The target was a basic blue protein-like protein from Panicum, a member of a family of small copper-binding plant proteins. Its sequence, which may be one domain of a longer protein, was as follows: MVAAESRLWPVGDSHGWTFGVLGWPNYKPIKAGDVLWFKYPRGVHNVVQVHEPGHYSTCDIPDNATIWTSGDNRITIPRGMSFICGIRDHCKNGLKIAVTAS

The site was formed mostly by loops: Gly43 to Asn46, the stretch from Cys59 to Thr69, and Gly86 to Asp89, with Thr58 and Lys92 contributed by helices. It combined greasy residues (Val44, Ile61, Ile67, Ile87) with two acids, Asp60 and Asp63, and two bases, Arg88 and Lys92.

The binder was a nanobody, numbered here sequentially along its chain rather than by an antibody scheme. The first reference was this starting design: QVQLVESGGGLVRTGGSLRLSCAASGSISGDSIAKWYRQAPGLQREWIATINQYDRTYYASSVEGRFTGSRENEETVYLYLNNLEPEDTAVYYCEVRLLWTDTRYWGQGTQVTVSS

Predicted structure:
């Protein structure tokens, strides 16, 4: 049995981690162990990992949330996960993704 | 770099009210999560309130309905303490987590003393 190779997925494709990314994960065969690549101008966005569907929908940042701020973040996902931008009203304006992984 | 200063503490009677302030040297509106903690003598510091980046508020059960947190402007958050009880006697601290850098800042604390 051959182990599956890890894929690198540029979130938002050529546009990167920006507004309009909400539907980006749709129809993508993302698997556990794959890497999501969040590229954005430093100081414009951040990347917040949220575990609870309620936090994703309300854009709340739990106290123990992992946050990346560098503008170039490569995040291995062990399972389906959700990410929001925690800056200002960005998450409420659609800068978030919910990734399912097989 | 952000510096935080709490103020507004003091001595009040049971049933009294106070307004605590947490003033920042830089903008904390819309890009930060503010929290209030308190520490009574001999006890561990306890979380009591959160004001998130959308100005939604959450409270510990021990203070819910009596305390109200709010963000006044880009540099200042408040905690309104109502119906104070002797058990609320503590040093009150604010913490601000900046979301741009994921850094946390603490103030020095302000003393609240509630007499019977």
């Amino acid at each position: 049995m051959v182990a599956a190779e890890s894929r690198l997925w540029p979130v938002g494709d050529s546009h990167g981690w920006t507004f309009g990314v909400l539907g980006w994960p749709n129809y993508k065969p993302i698997k556990a162990g794959d890497v999501l690549w969040f590229k954005y101008p430093r100081g414009v966005h951040n990347v917040v990992q949220v575990h609870e569907p309620g936090h994703y929908s309300t854009c709340d940042i739990p106290d123990n949330a992992t946050i990346w701020t560098s503008g170039d973040n490569r995040i291995t996902i062990p399972r389906g996960m959700s990410f929001i931008c925690g800056i200002r009203d960005h998450c409420k304006n659609g800068l978030k993704i919910a990734v399912t992984a097989s | 770099q952000v510096q935080l200063v709490e103020s507004g503490g003091g001595l009040v009677r049971t049933g009294g009210s106070l307004r605590l302030s947490c003033a920042a040297s830089g903008s904390i509106s819309g890009d930060s999560i503010a929290k209030w903690y308190r520490q009574a003598p001999g006890l561990q510091r306890e979380w009591i309130a959160t004001i998130n980046q959308y100005d939604r508020t959450y409270y510990a059960s021990s203070v819910e309905g009596r305390f109200t947190g709010s963000r006044e402007n880009e540099e200042t958050v408040y905690l309104y303490l109502n119906n104070l009880e002797p058990e609320d006697t503590a040093v009150y601290y604010c913490e601000v987590r900046l979301l741009w850098t994921d850094t946390r800042y603490w103030g020095q604390g302000t003393q609240v003393t509630v007499s019977s």

In its modelled complex, all three binding loops touched the target. In the first, Asp31 paired with the target's Arg88, Ile33 lay against Ile61 and Lys35 paired with Asp63. The second placed Tyr54 near Cys59 and Lys92, and Arg56 beside Asp60. The third supplied Arg97, Leu99, Trp100 and Arg104.

All structures and effects below were computed, by comparing how a structure prediction model rated each interface, and none was measured. Whether any of these designs truly binds is unknown.

### Y54T + L99R

The Y54T + L99R variant was scored against the reference, and its predicted binding was judged far worse. The starting design was retained. Binder Tyr54, in the second loop, had rested on the target's Cys59 and Lys92. Leu99, in the third, had covered Ile61 and made a backbone hydrogen bond to Asn46. The model could not place the variant reliably, so its new contacts are unknown. A plausible reason is that L99R put a charge where a greasy side chain had met Ile61.

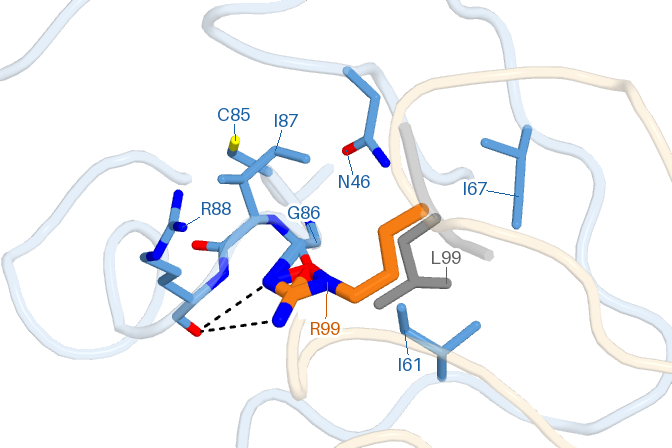
Close-up of L99R, with the old side chain in gray, the new one in orange and target residues including Asn46, Ile61 and Ile87 in blue. Only one of the repeated predictions is pictured each time, with dashes for its possible hydrogen bonds; the text follows the consensus of the predictions, so the two can differ.

### R97Y + L99V

Due to R97Y + L99V, the interaction was predicted to be severely undermined, and the reference stood. Both residues belong to the binder's third loop. The Arg97 side chain had hydrogen-bonded to the backbone of the target's Asp63 and Ala65 and lain against Ile67, while Leu99 had covered Ile61. No trustworthy placement emerged for the variant. Tyrosine lacks arginine's positive charge and valine is smaller than leucine, so either change may have weakened the fit; the pair does not show which mattered more.

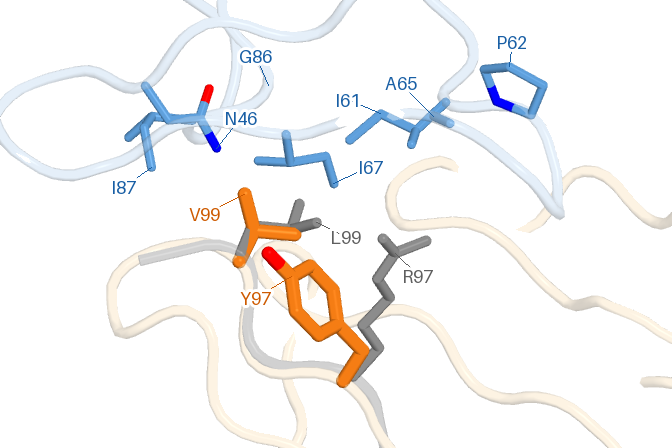
Close-up of R97Y and L99V near target residues Asn46, Ile61, Ala65 and Ile67.

### W100F + D102N

Summed up in a word, W100F + D102N was "better" by prediction, and this variant became the reference. Phe100, in the third loop, kept the contacts of the former tryptophan with the target's Gly43, Val44 and Ile87. Asn102 still lay against Ile67, as the aspartate had. The differences appeared at unedited binder residues: Asp31 now packed on Arg88, and Gln53 hydrogen-bonded to the backbone of Gly86. These additions may explain part of the gain, which cannot be divided between the two substitutions.

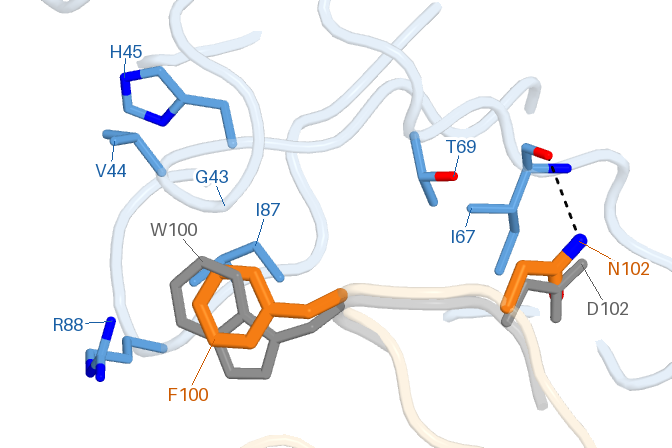
Close-up of W100F and D102N near target residues Gly43, Val44, Ile67 and Ile87.

### R97K + F100W

The R97K + F100W variant was scored against the reference, and its binding was predicted to be far worse. It was set aside. Arg97 had held the backbone of the target's Asp63 and Ala65, and Phe100 had covered Gly43, Val44 and Ile87. The new side chains could not be positioned with confidence. Lysine keeps the positive charge but has fewer hydrogen-bonding groups than arginine, which may have mattered at position 97. F100W restored the starting residue at its position, so the two effects remain entangled.

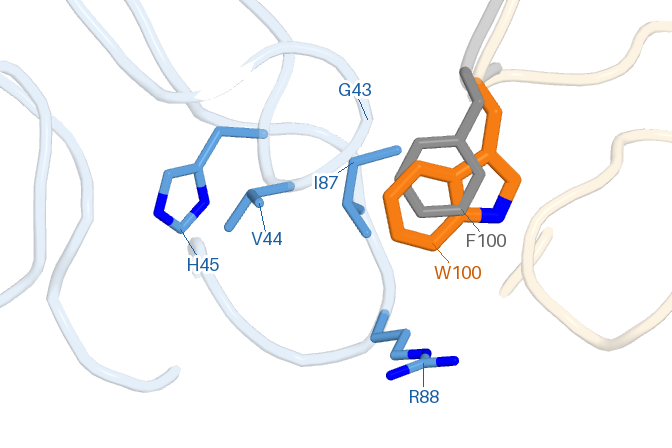
Close-up of F100W near target residues Gly43, Val44, Ile87 and Arg88.

### D31N + F100D

Due to D31N + F100D, the interaction was left essentially undisturbed, according to the prediction, and the reference was kept. In the first loop, Asn31 still packed on the target's Ile87 and Arg88 and hydrogen-bonded to the backbone of Arg88, adding a similar bond to Gly86. In the third, Asp100 only grazed Gly43, Thr69 and Ile87, where phenylalanine had packed firmly. The extra hydrogen bond from Asn31 may have offset that loss.

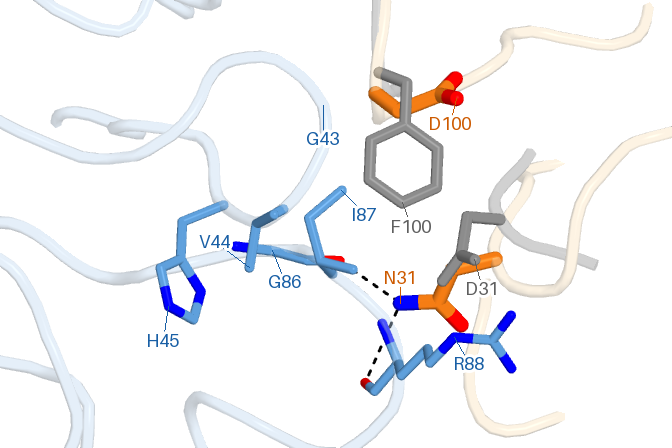
Close-up of D31N and F100D near target residues Gly43, Gly86, Ile87 and Arg88.

### R56Y + L99A

In a word, R56Y + L99A was "worse", and the predicted drop was large. The reference did not change. Arg56, in the second loop, had formed a salt bridge with the target's Asp60 and a hydrogen bond to the backbone of Thr58, despite the nearby positive charge of Lys92. Leu99 had covered Ile61. The model gave no dependable position for the replacements. Tyrosine cannot supply the positive charge that faced Asp60, and alanine offers little greasy surface; either loss could have contributed.

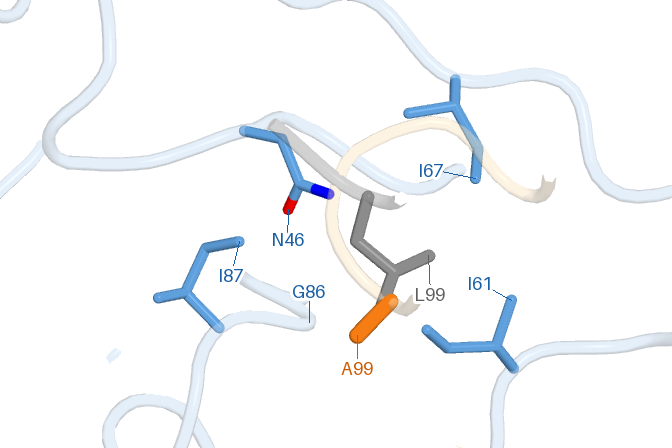
Close-up of L99A near target residues Asn46, Ile61, Ile67 and Ile87.

### D31G + Y54W

The D31G + Y54W variant was scored against the reference, and its predicted binding was judged worse. It was not carried forward. Gly31 held no steady contact, whereas Asp31 had packed on the target's Ile87 and Arg88 and hydrogen-bonded to the backbone of Arg88. Trp54 still lay on Lys92 but lost Cys59 and the hydrogen bond to the backbone of Arg88. Binder Tyr58 also lost its bond to Asp60. Glycine has no side chain with which to replace the aspartate's contacts, a likely part of the decline.

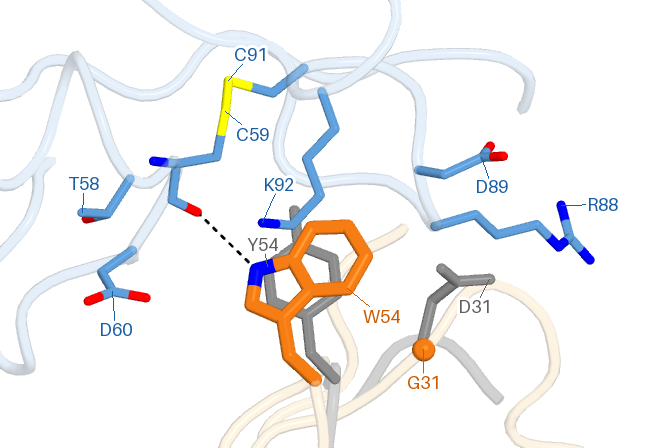
Close-up of D31G and Y54W near target residues Cys59, Asp60, Arg88 and Lys92.

### Y54S + L99I

Due to Y54S + L99I, the interaction was predicted to be undermined, and the reference remained in place. Ser54 hydrogen-bonded to the target's Asp60 but gave up the packing of tyrosine on Cys59 and Lys92. Ile99 kept the backbone hydrogen bond to Asn46 and the contact with Ile61, and also reached Gly86. Elsewhere, Thr50 and Gln53 of the binder gained contacts, while Lys35 lost its salt bridge with Asp63. The small serine probably covered too little surface, though the gains and losses were mixed.

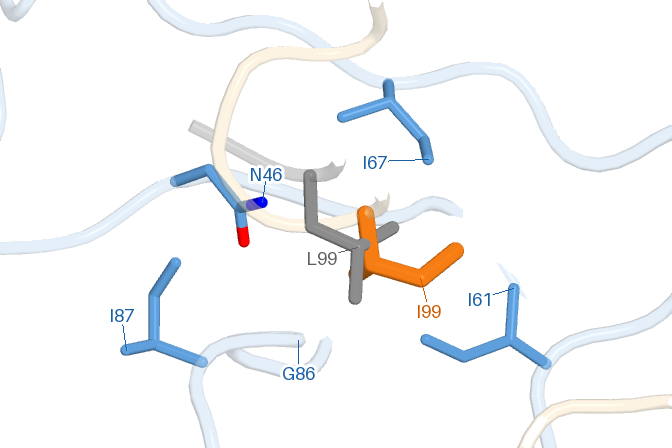
Close-up of L99I near target residues Asn46, Ile61, Ile67 and Gly86.

### I33L + Y58I + F100Q

In a word, I33L + Y58I + F100Q was "neutral" by prediction, and the reference was retained. Leu33, in the first loop, covered the target's Ile61 just as isoleucine had. Ile58, in the second, lost the hydrogen bond that tyrosine had made to Asp60. Gln100, in the third, still packed on Ile87 and gained a hydrogen bond to the backbone of Gly43. That new polar contact may have compensated for the one lost at position 58.

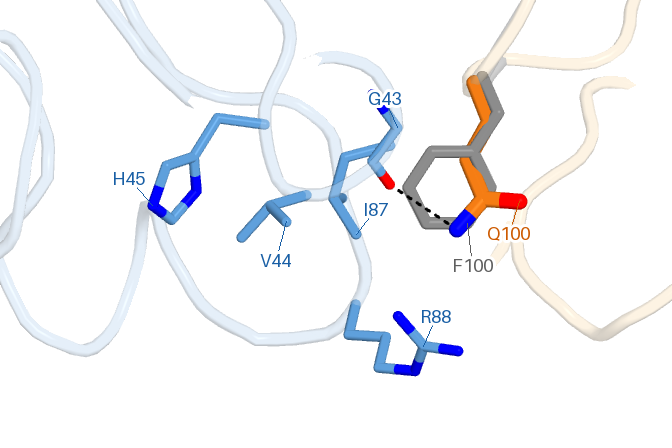
Close-up of F100Q near target residues Gly43, Val44, His45 and Ile87.

### I33A + Q53Y

The I33A + Q53Y variant was scored against the reference, and its computed binding was judged far worse. The reference was unchanged. Ile33 had lain against the target's Ile61, and Gln53, in the second loop, had hydrogen-bonded to the backbone of Gly86. Neither replacement could be located reliably. Alanine is much smaller than isoleucine and would be expected to cover Ile61 poorly, but the bulkier Tyr53 may have contributed as well.

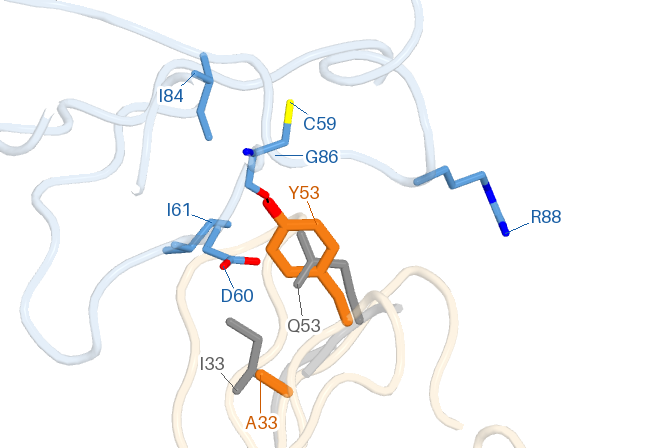
Close-up of I33A and Q53Y near target residues Cys59, Ile61, Gly86 and Arg88.

### K35R + L99I

Due to K35R + L99I, the interaction was predicted to be heavily undermined, and the variant was discarded. Lys35, in the first loop, had formed a salt bridge with the target's Asp63, and Leu99 had covered Ile61. The model settled on no credible arrangement for the new pair. Arginine keeps the positive charge but is larger, so crowding is possible; the lost contacts alone do not settle the cause.

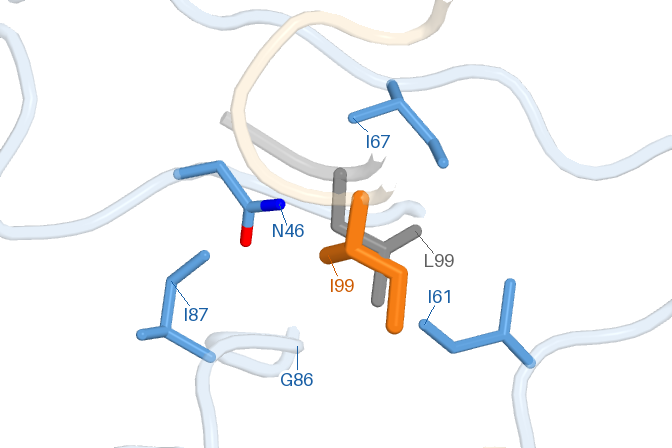
Close-up of L99I near target residues Asn46, Ile61, Gly86 and Ile87.

### Y54L + L98D + F100L

In a word, Y54L + L98D + F100L was "better" by prediction, and it became the new reference. Leu54 still packed on the target's Lys92 but gave up Cys59 and the hydrogen bond to the backbone of Arg88. Position 98, in the third loop, had no steady target contact before or after. Leu100 kept Gly43 and Ile87 but not Val44. Binder Gln53 exchanged the backbone of Gly86 for that of Cys59 and also packed on Ile61. This shift may have helped, but the contacts do not account clearly for the gain, nor assign it to one substitution.

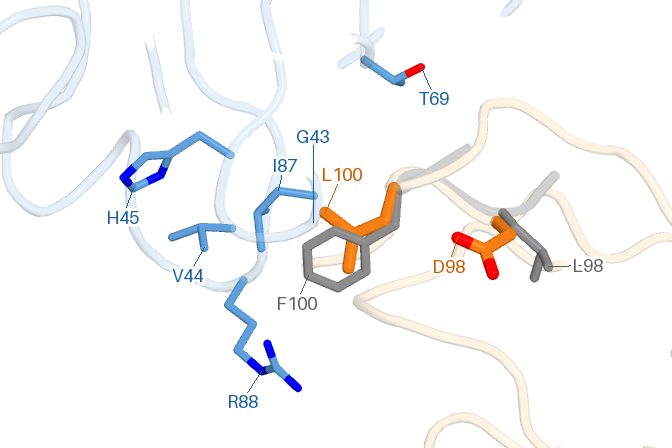
Close-up of L98D and F100L near target residues Gly43, Val44, Thr69 and Ile87.

### L54F + R56N

The L54F + R56N variant was scored against the reference, and its predicted binding was judged worse. The reference stood. Phe54 packed on the target's Cys59 as well as Lys92, a broader contact than leucine had made. Asn56, however, held nothing steadily, whereas Arg56 had packed on Thr58 and hydrogen-bonded to its backbone. Gln53 and Tyr58 of the binder also lost contacts. Asparagine is shorter than arginine and uncharged, which probably explains its failure to hold this edge.

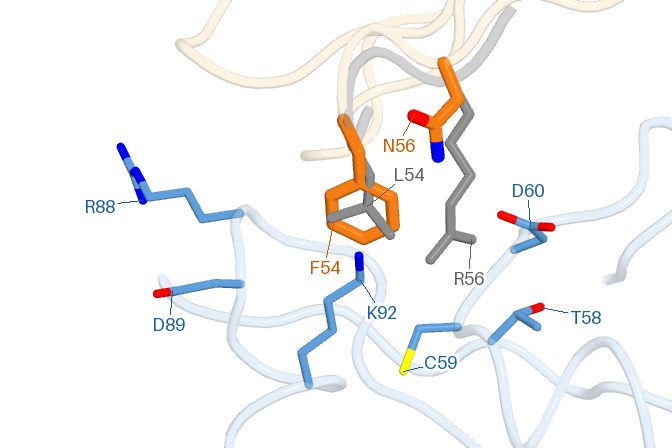
Close-up of L54F and R56N near target residues Thr58, Cys59, Asp60 and Lys92.

### A34V + T101S

Due to A34V + T101S, the interaction was predicted to be reinforced, and this variant became the reference. Position 34, in the first loop, made no steady target contact with either residue. Position 101, in the third, only brushed the target's Thr69 before and after. Asp31 even lost its hydrogen bond to the backbone of Arg88. The listed contacts therefore do not explain the improvement.

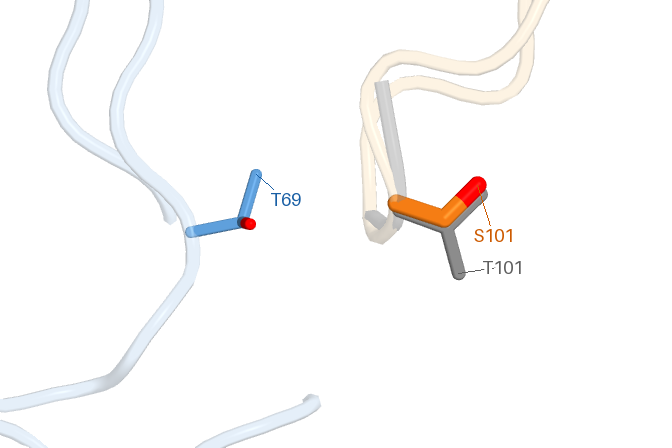
Close-up of T101S near target residue Thr69.

### L54F + N102F

In a word, L54F + N102F was "worse", by a wide predicted margin, and the reference was kept. Leu54 had packed on the target's Asp89 and Lys92, and Asn102 on Ile67. Neither phenylalanine received a confident placement. Phenylalanine is much bulkier than asparagine, so crowding at position 102 is one possible cause, though L54F cannot be excluded.

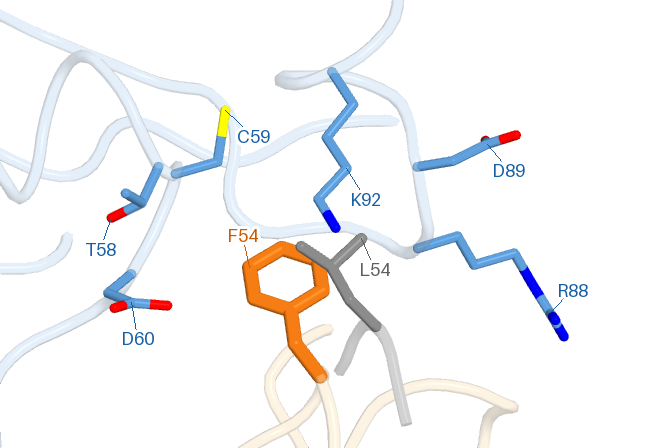
Close-up of L54F near target residues Cys59, Arg88, Asp89 and Lys92.

### I33V + N102V

The I33V + N102V variant was scored against the reference, and its binding was predicted to be worse. It was dropped. Val33 lost the steady contact that isoleucine had made with the target's Ile61, while Val102 still lay against Ile67. Valine is one carbon shorter than isoleucine, which may be enough to leave Ile61 poorly covered.

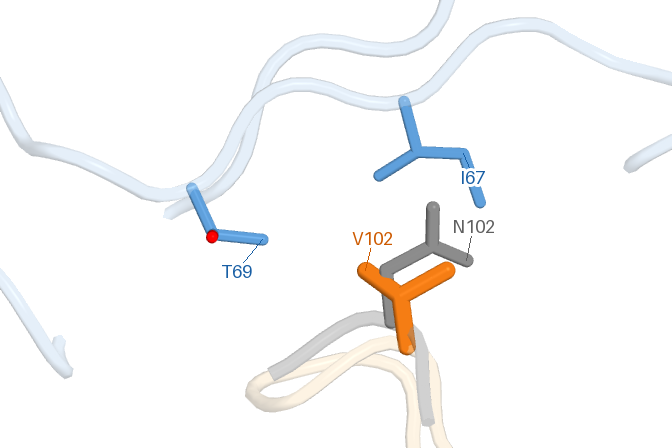
Close-up of N102V near target residues Ile67 and Thr69.

### Y58F + R104I

Due to Y58F + R104I, the interaction was predicted to be undermined, and the reference was retained. Phe58 only skimmed the target's Asp60, to which tyrosine had hydrogen-bonded. Ile104, in the third loop, made no steady contact, whereas Arg104 had formed a salt bridge with Asp63 and bonded to its backbone. Arg97 also lost its hold on the backbone of Asp63. An uncharged isoleucine cannot pair with that acid, which likely accounts for some of the decline.

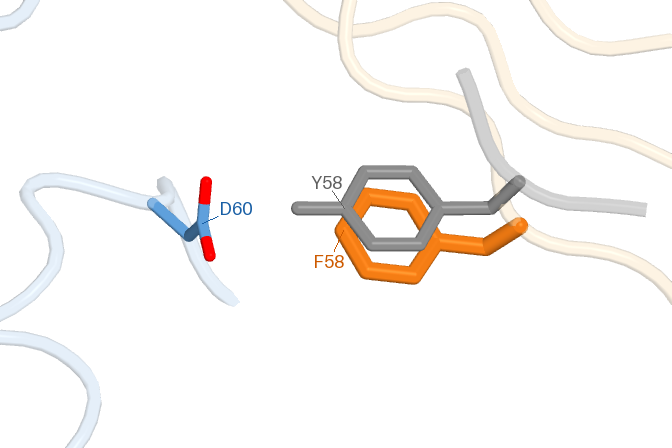
Close-up of Y58F near target residue Asp60.

### L100I + N102S

In a word, L100I + N102S was "worse" by prediction, and the reference did not change. Ile100 still packed on the target's Gly43 and Ile87, and Ser102 still touched Ile67. Binder Arg97 even added packing on Ile67. The contacts offer no clear reason for the decline.

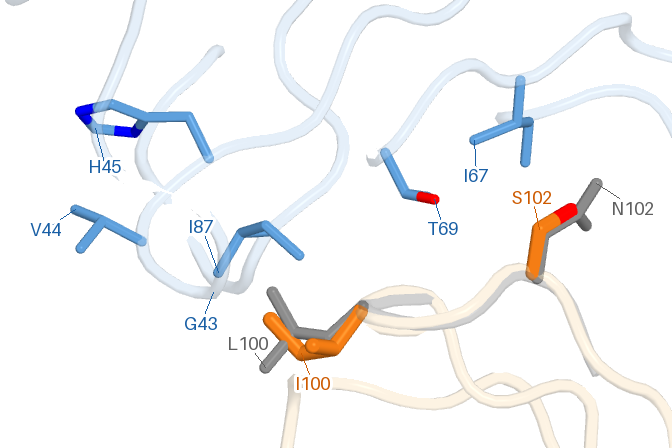
Close-up of L100I and N102S near target residues Gly43, Val44, Ile67 and Ile87.

### G30W + R97V

The G30W + R97V variant was scored against the reference, and its predicted binding was judged far worse. The reference was kept. Trp30, in the first loop, merely brushed the target's Arg88, as glycine had. Val97 lost the hydrogen bonds of arginine to the backbone of Asp63 and Ala65. Asp31 gained contacts with Ile87 and Arg88, but Leu54 lost Asp89 and Arg104 lost the backbone of Asp63. Valine's side chain cannot form hydrogen bonds, which probably explains the loss at position 97.

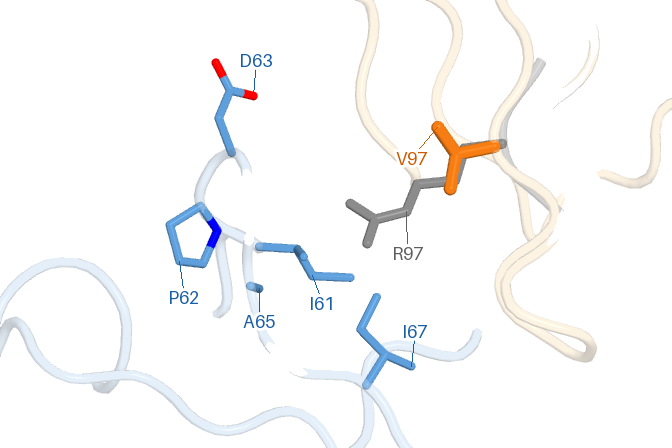
Close-up of R97V near target residues Ile61, Asp63, Ala65 and Ile67.

### The overall best design

The best design was the A34V + T101S variant, which also carried Y54L, L98D, W100L and D102N relative to the start. It was predicted to bind far better than the starting design, with moderate confidence in its modelled interface. QVQLVESGGGLVRTGGSLRLSCAASGSISGDSIVKWYRQAPGLQREWIATINQLDRTYYASSVEGRFTGSRENEETVYLYLNNLEPEDTAVYYCEVRDLLSNTRYWGQGTQVTVSS

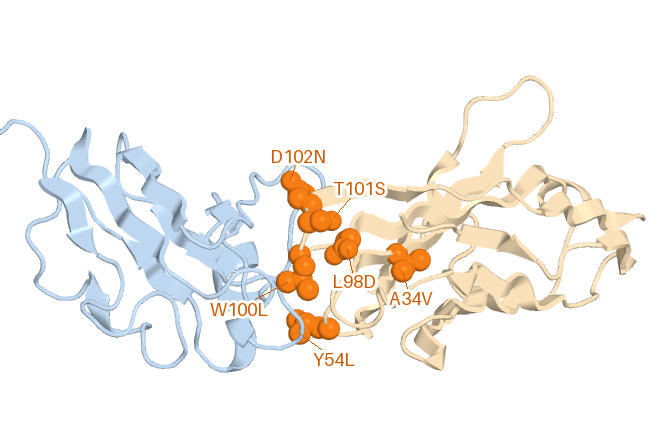
The whole final complex, with the target in pale blue, the binder in pale orange and the side chains that differ from the start as orange spheres.

### What this target wants from a binder

The predictions favor a positively charged third loop facing the target's Asp63. Arg97 looked hardest to replace: tyrosine, lysine and valine all accompanied large losses, though always with a second substitution. Arg104 and Lys35 also paired with Asp63, and changing either coincided with weaker predicted binding. In the second loop, Arg56 suited the edge formed by Thr58 and Asp60; tyrosine and asparagine there both fared worse in combination.

The greasy patch at Ile61 favored leucine at position 99. Arginine, valine, alanine and isoleucine all appeared in weaker variants. Position 33 favored a full-sized aliphatic side chain: leucine was tolerated, whereas alanine and valine accompanied declines.

Other positions were more permissive. At 100, phenylalanine and leucine appeared in improved variants, and aspartate and glutamine in neutral ones. At 54, leucine appeared in the only improved variant, while the other replacements tried accompanied losses. Asparagine at 102 fared better than phenylalanine, valine or serine, again always in combination. At 31, asparagine was tolerated, but glycine accompanied a loss.

The predictions therefore advise against removing the positive charges near Asp60 and Asp63, trimming the side chains over Ile61, or placing a charge at position 99. The gains that came with substitutions at 34, 98 and 101 remain unexplained by direct contacts, and should be treated as hints rather than rules.